# Reworking a minibinder against a Fusobacterium DUF3310 protein

The target was a DUF3310 domain-containing protein from Fusobacterium, and the sequence used may represent just one domain of it. The modelled site was a largely helical surface with a mixture of hydrophobic, polar and charged side chains.

Target sequence: MQENPINPNHYKIIIKGNEYEVKDVIEAVIKDIKGIKAGYIFNVLKYVFRAEKKNKKQDYEKAREYLDYIINNYKEEE

Starting minibinder: MSERERVEARLQQAKRELDRANEAFDRVRSPESERRFRRAFERFARAFDEYSALVGPEEARRYFRRLVQPYLQ

Predicted complex (target, then binder):
């Protein structure tokens, strides 16, 4: 029997021979980003990382919606 | 019912519809399911902005992070 105890809604990335879960890579990228922007960036990256493996253009369109929100509400003063 | 409770209820309802629209869009790629996702996201974003204005950016960030927690663990 196949051993897969974790729900398969995650994706894997290979970096220098080591396997990482996409969710952990995204968490590392956004850990220091403040505010609600971090959650929207999470979804941008999730959909970009899975796009070629799952829904192709549709996932890029979802990522665009989240990114458009970030851009339209971005504070110029930083 | 208080203003905060009303705003939270609208946010929770918007989140549920966004999840359903996203799942439907994942299942069947069509112009209709794409439009449903876009409308659901826009509604959620407006509801979340209203929530954020009420509770402040730090509390809103903690709430949003809990919404995506299954993807962060």
């Amino acid at each position: 029997m196949q051993e897969n105890p974790i729900n398969p809604n995650h994706y894997k990335i290979i970096i220098k021979g080591n396997e990482y879960e996409v969710k952990d890579v995204i968490e590392a990228v956004i850990k220091d980003i403040k505010g609600i922007k971090a959650g929207y960036i999470f979804n941008v990256l999730k959909y970009v990382f899975r796009a070629e493996k799952k829904n192709k253009k549709q996932d890029y369109e979802k990522a665009r919606e989240y990114l458009d929100y970030i851009i339209n509400n971005y504070k110029e003063e930083e | 019912m208080s203003e905060r409770e009303r705003v939270e209820a609208r946010l929770q309802q918007a989140k549920r519809e966004l999840d359903r629209a996203n799942e439907a869009f994942d299942r069947v790629r069509s112009p209709e399911s794409e439009r449903r996702f876009r409308r659901a996201f826009e509604r959620f974003a407006r509801a979340f902005d209203e929530y954020s204005a009420l509770v402040g950016p730090e509390e809103a960030r903690r709430y949003f992070r809990r919404l995506v927690q299954p993807y962060l663990q």

Structures and outcomes alike were computed rather than measured, with each effect judged by comparing predicted interfaces. Every mutant of the three-helix binder was built on the running best, initially the starting design.

## The second and third helices and the loops

The first mutant combined Arg38→Asp/Leu72→Tyr/Gln73→Val, reversing a charge in helix 2 and altering the C-terminal tail. The starting design had no reliable placement on the target, so the old residues had no contacts to read. I'd call this combination a predicted loser for binding. It could not be placed reliably either, which left the loss unexplained, and the starting design stayed.

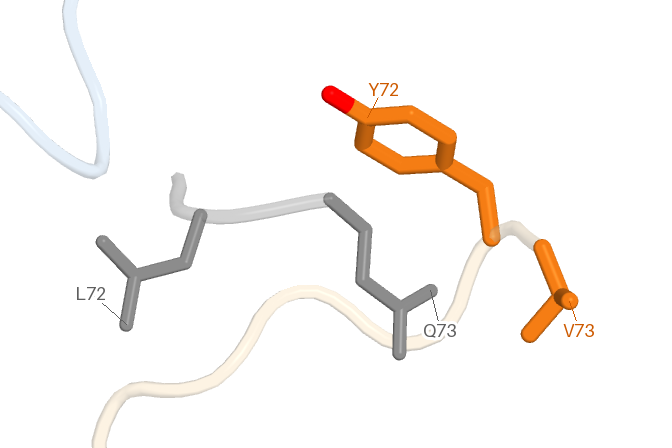
Leu72→Tyr/Gln73→Val, with the old binder laid onto the new pose, old side chains in gray and new ones in orange; target residues, blue in close-ups, are too distant to appear. In every panel, a dashed line is a polar contact in that particular model; the description keeps to bonds found in a majority of the models.

Arg65→Glu reversed a charge in helix 3, again at a residue with no known contacts. When predicted binding was examined, the result was a gain over the running best, and the mutation was carried forward. The binder now had a credible position, although Glu65 made no consistent contact with the target. Removing an unfavorable arginine may have mattered more than adding glutamate.

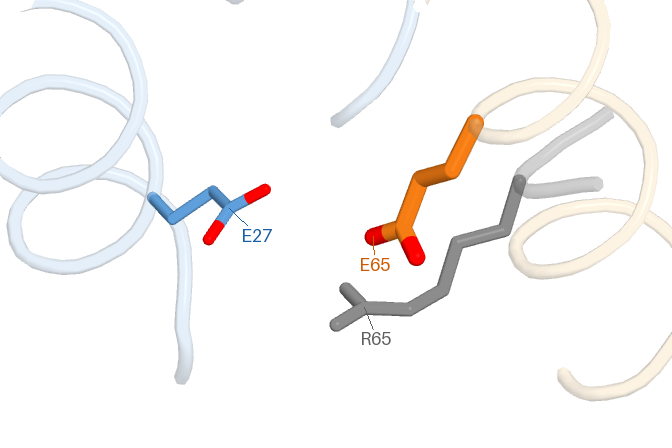
Arg65→Glu, shown with target Glu27.

Arg29→Met/Phe64→Leu/Gln73→Met came next. Binder Arg29, in the loop after helix 1, had rested against target Gln58, and Phe64 in helix 3 against target Gly39 and Tyr40, while Gln73 had no regular partner. Predicted binding trailed that of the running best by a wide margin. The complex became uncertain, perhaps through loss of the aromatic ring, but the three effects could not be separated.

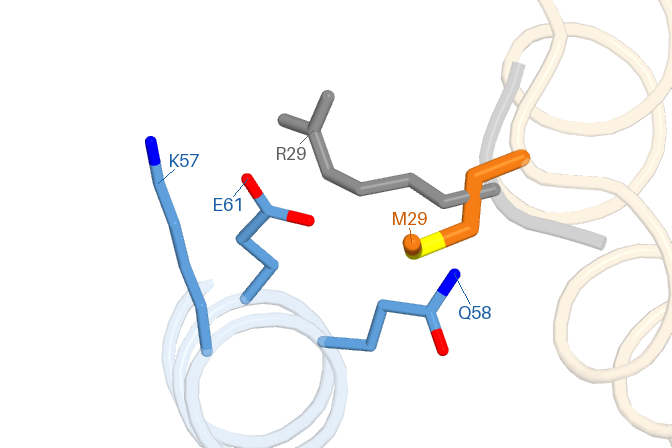
Arg29→Met, with the mutant laid onto the earlier pose beside target Lys57, Gln58 and Glu61.

Phe64→Gln changed only the ring that lay on target Gly39 and Tyr40. Benchmarked against the running best, this mutant ranked lower for predicted binding and had no dependable docking position. Glycine leaves an open patch on a helix that a broad, flat side chain can cover, and a flexible, polar glutamine probably covered it poorly.

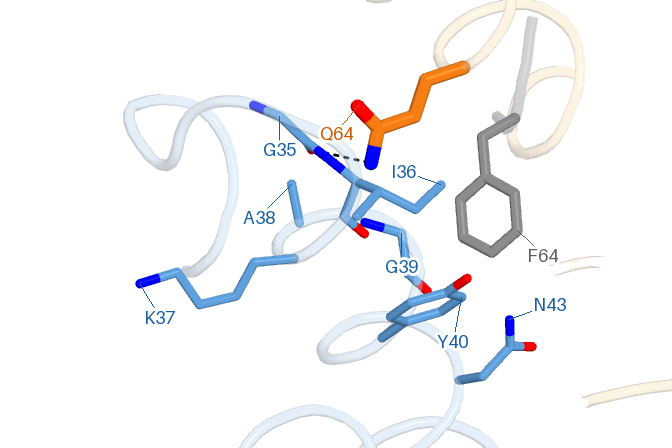
Phe64→Gln amid target residues including Ile36, Gly39, Tyr40 and Asn43.

## Around target Lys46, Tyr47 and Lys62

Asn22→Asp altered a helix 1 residue that hydrogen-bonded to target Tyr47 and Lys62 and also leaned on that lysine. I'd call it a loser for modelled binding. No trustworthy arrangement of the complex emerged, so contacts offered no explanation. An acid beside a lysine looks attractive on paper, but that was not enough in this binder sequence.

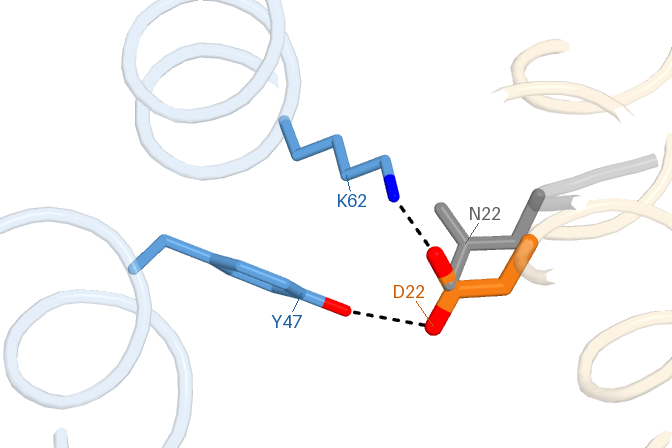
Asn22→Asp beside target Tyr47 and Lys62.

Tyr71→His changed a tail residue that lay against target Lys46. In predicted binding, the result was a large loss relative to the running best, and the binder's placement became unclear. Tyrosine can offer its ring to the hydrocarbon stem of a lysine, and the smaller, more polar histidine may have provided less of that support.

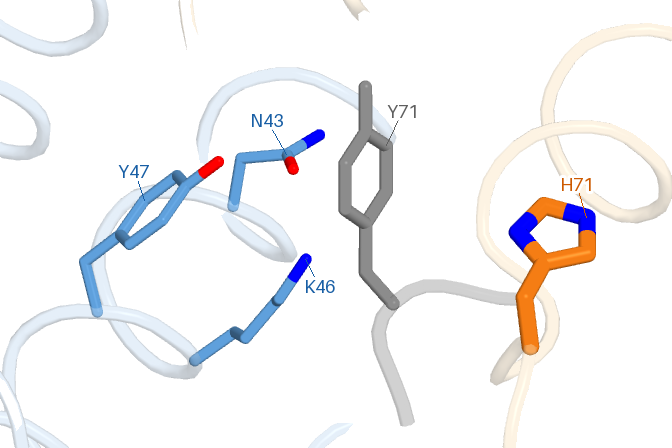
Tyr71→His, with the mutant laid onto the earlier pose near target Asn43, Lys46 and Tyr47.

## Both ends of the binding face

Val28→Tyr enlarged a loop residue that had no persistent contact with the target. Computed binding resembled that of the running best, so valine stayed. The tyrosine found no partner either, which suggested that the added bulk lay outside the interface. Elsewhere, binder Asn22 stopped packing against target Lys62, at no evident cost.

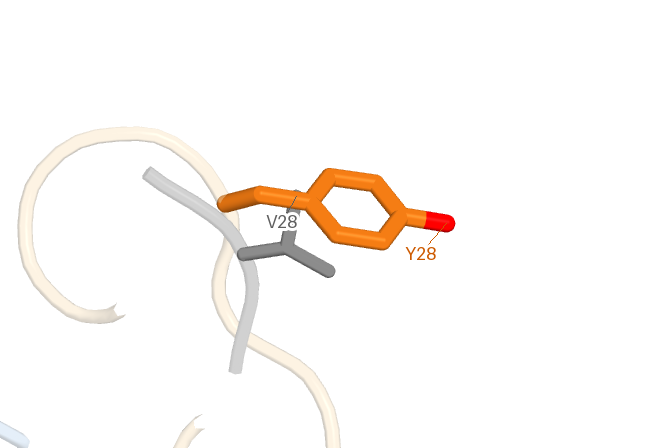
Val28→Tyr, with no target residue near enough to be drawn.

Glu34→His/Arg61→Met/Gln73→Phe replaced two charged residues and the unengaged terminal one. Binder Glu34 had formed a salt bridge with target Arg64 while sitting near the like-charged target Glu61. Binder Arg61 had hydrogen-bonded to the target backbone at Ile30, Lys31 and Ile33 and touched Gly35. Set against the running best, the mutant ranked lower for predicted binding and could not be positioned with confidence. Methionine cannot donate arginine's side-chain hydrogen bonds, and a mostly neutral histidine is a poor salt-bridge partner, so either change could have contributed.

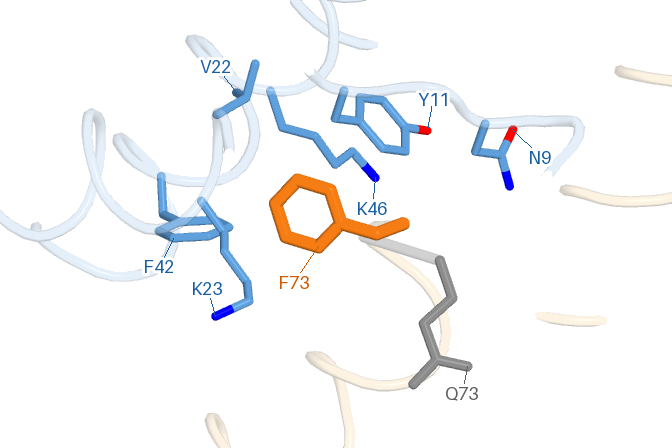
Gln73→Phe, with target residues including Lys23, Phe42 and Lys46.

Asn22→Asp/Glu65→Leu/Leu72→Tyr spanned helix 1, helix 3 and the tail. Binder Asn22 had bonded to target Tyr47 and Lys62, Glu65 had lacked a steady partner, and Leu72 had rested on target Phe42. I'd call this a predicted winner by a large margin, and it became the running best.

Binder Asp22 kept the hydrogen bond to target Tyr47 and formed a salt bridge with Lys62 while still lying against it. Binder Leu65 settled onto target Ile30 and Phe42, whereas Tyr72 only grazed target Glu27. Binder Phe25 and Arg29 gained packing against target Glu61, and Asp49 against target Tyr69, although binder Asp26 lost a salt bridge to target Arg50. Leucine meeting a hydrophobic patch was a plausible source of the gain, but no mutant isolated it. Notably, Asn22→Asp had been unfavorable alone, so either its effect depended on context or its companions outweighed it.

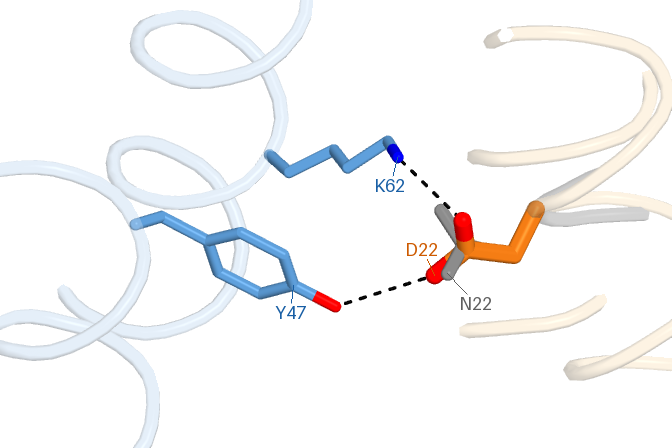
Asn22→Asp in the triple mutant, with target Tyr47 and Lys62.

## Along the target helix bearing Gln58 and Glu65

Phe37→Gln replaced a helix 2 ring that lay across target Lys62 and Glu65. For modelled binding, the result was a large loss relative to the running best. Gln37 only brushed those residues, binder Asp22 lost its hydrogen bond and salt bridge, and binder Arg29 no longer packed against target Lys57. Charged side chains have nonpolar stems, and the ring probably used them as a platform that also steadied nearby polar contacts.

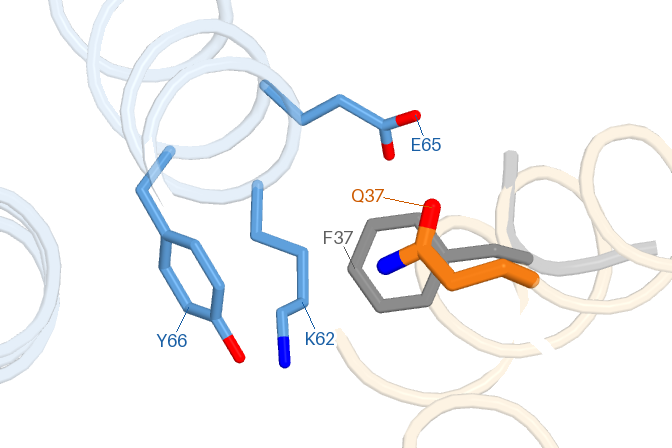
Phe37→Gln facing target Lys62, Glu65 and Tyr66.

Arg29→Pro removed a loop side chain that touched target Lys57, Gln58 and Glu61, pairing with the glutamate's charge but lying close to the positive lysine. Predicted binding resembled that of the running best, which was retained. Pro29 touched only target Gln58. Losing an attraction and a repulsion together may have left little net change.

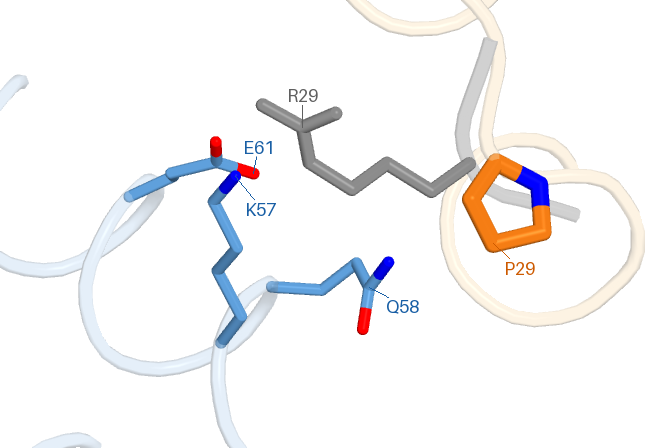
Arg29→Pro near target Lys57, Gln58 and Glu61.

## Around target Ile36 and the binder's tail

Ser52→Gln/Phe64→Gln/Gln73→Asn placed amides at three positions. Binder Ser52 had touched target Ile36, Phe64 had covered target Ile36, Gly39 and Tyr40, and Gln73 had no lasting contact. Benchmarked against the running best, the mutant ranked lower for computed binding.

Gln52 still touched target Ile36, and Asn73 remained free. Gln64 lay against target Ile36 and Gly39 and hydrogen-bonded to their backbone, but lost Tyr40. Elsewhere, binder Tyr72 reached target Phe42, and binder Arg29 lost packing against target Lys57 and Glu61. Since Phe64→Gln had also hurt alone, the likeliest reading was that new hydrogen bonds did not repay the lost aromatic packing.

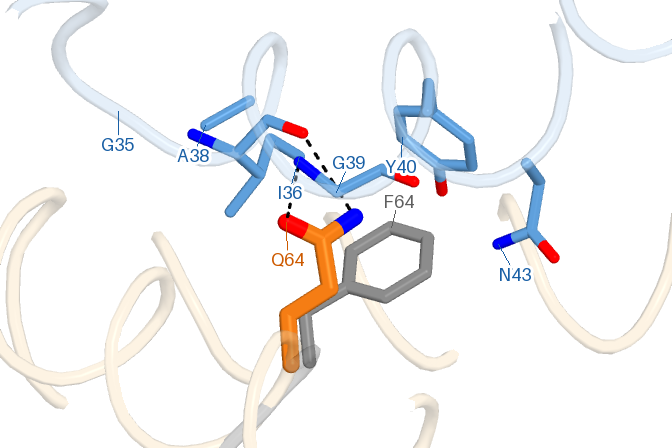
Phe64→Gln in the triple mutant, with target residues including Ile36, Gly39 and Tyr40.

Asp49→Lys/Ser52→Gln/Gln73→Asn repeated two of those mutations and reversed the charge of binder Asp49, which had both packed against and hydrogen-bonded to target Tyr69. I'd call the set neutral for predicted binding, and it was not kept. Lys49 skimmed target Ile36, Tyr69 and Asn73, while the binder's own Asn73 stayed unengaged. Binder Gln52 and Tyr72 gained hydrogen bonds to the target backbone at Ile36 and Lys23, respectively, possibly offsetting the lost bond. Tolerance of the two shared mutations here pointed further toward Phe64→Gln as the previous mutant's problem.

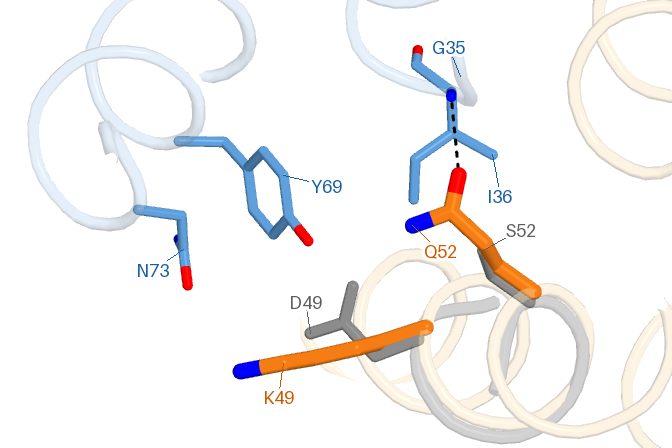
Asp49→Lys/Ser52→Gln, with target Gly35, Ile36, Tyr69 and Asn73.

Gln73→Asn alone shortened the binder's terminal side chain, which had no regular partner. The predicted result for binding was parity with the running best, and glutamine stayed. Asn73 made only glancing contact with target Lys46, as might be expected of a mobile chain end.

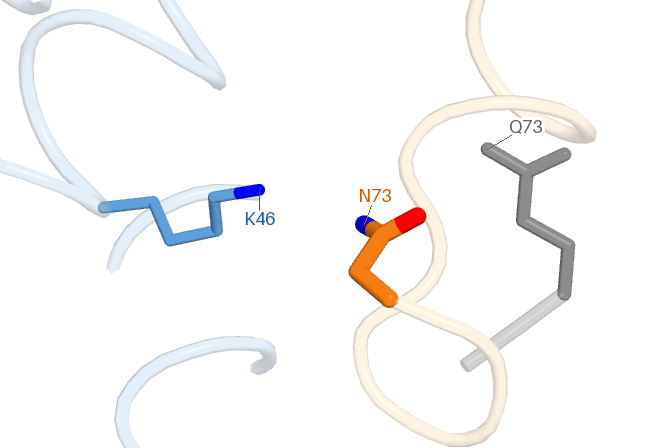
Gln73→Asn near target Lys46, with the old binder laid onto the new pose.

## The first loop and the start of helix 2

Arg29→Asn put a short, neutral residue in place of the arginine that reached target Lys57, Gln58 and Glu61. Modelled binding resembled that of the running best, so the mutation was left behind. Asn29 touched only target Gln58, and binder Phe25 lost its packing against target Glu61. As with proline, the arginine's salt bridge appeared dispensable.

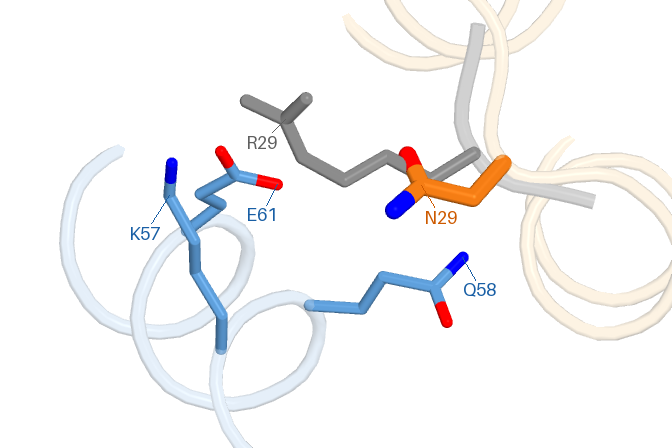
Arg29→Asn beside target Lys57, Gln58 and Glu61.

Phe37→Leu exchanged the ring on target Lys62 and Glu65 for a branched hydrophobic side chain. Against the running best, it ranked far lower for predicted binding and had no reliable placement. Taken with the glutamine result, this suggested that the position needed the size or flat shape of the ring as well as its hydrophobicity.

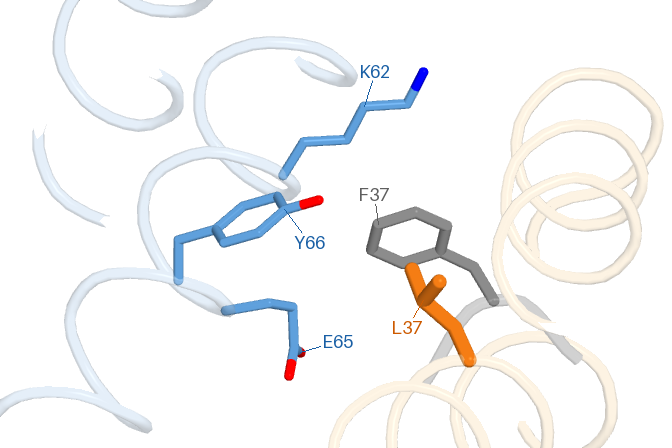
Phe37→Leu facing target Lys62, Glu65 and Tyr66.

## The whole interface

The best design overall was Asn22→Asp/Arg65→Leu/Leu72→Tyr relative to the start, with position 65 having passed through glutamate. Its predicted binding was far better than that of the starting design, and its interface was modelled with confidence.

Final sequence: MSERERVEARLQQAKRELDRADEAFDRVRSPESERRFRRAFERFARAFDEYSALVGPEEARRYFLRLVQPYYQ

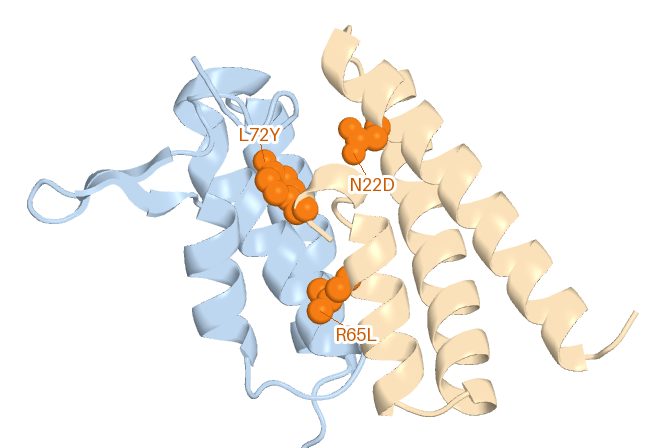
The final complex, with the target in pale blue, the binder in pale orange and side chains that differ from the start as orange spheres.

The predictions favored aromatic side chains at binder positions 37 and 64, with one phenylalanine across target Lys62 and Glu65 and the other over target Ile36, Gly39 and Tyr40. They also preferred tyrosine to histidine at binder position 71, although that was tested in an earlier design and Tyr71 was not among the final contacts. The best combination placed hydrophobic Leu65 on target Ile30 and Phe42 and acidic Asp22 by target Tyr47 and Lys62, along with Tyr72, but their separate shares remained unknown.

Other contacts were never tested individually. Binder Phe41 lay among target Tyr40, Tyr66 and Tyr69, and binder Arg61 bonded to the target backbone at Ile30 and Ile33. Binder Asp26, Glu34 and Arg38 formed salt bridges with target Lys62, Arg64 and Glu65, respectively.

The single changes at binder positions 28, 29 and 73 made little difference. What the predictions disfavored most consistently was trading the rings at positions 37, 64 and 71 for smaller or more polar side chains, even when the replacement offered new hydrogen bonds.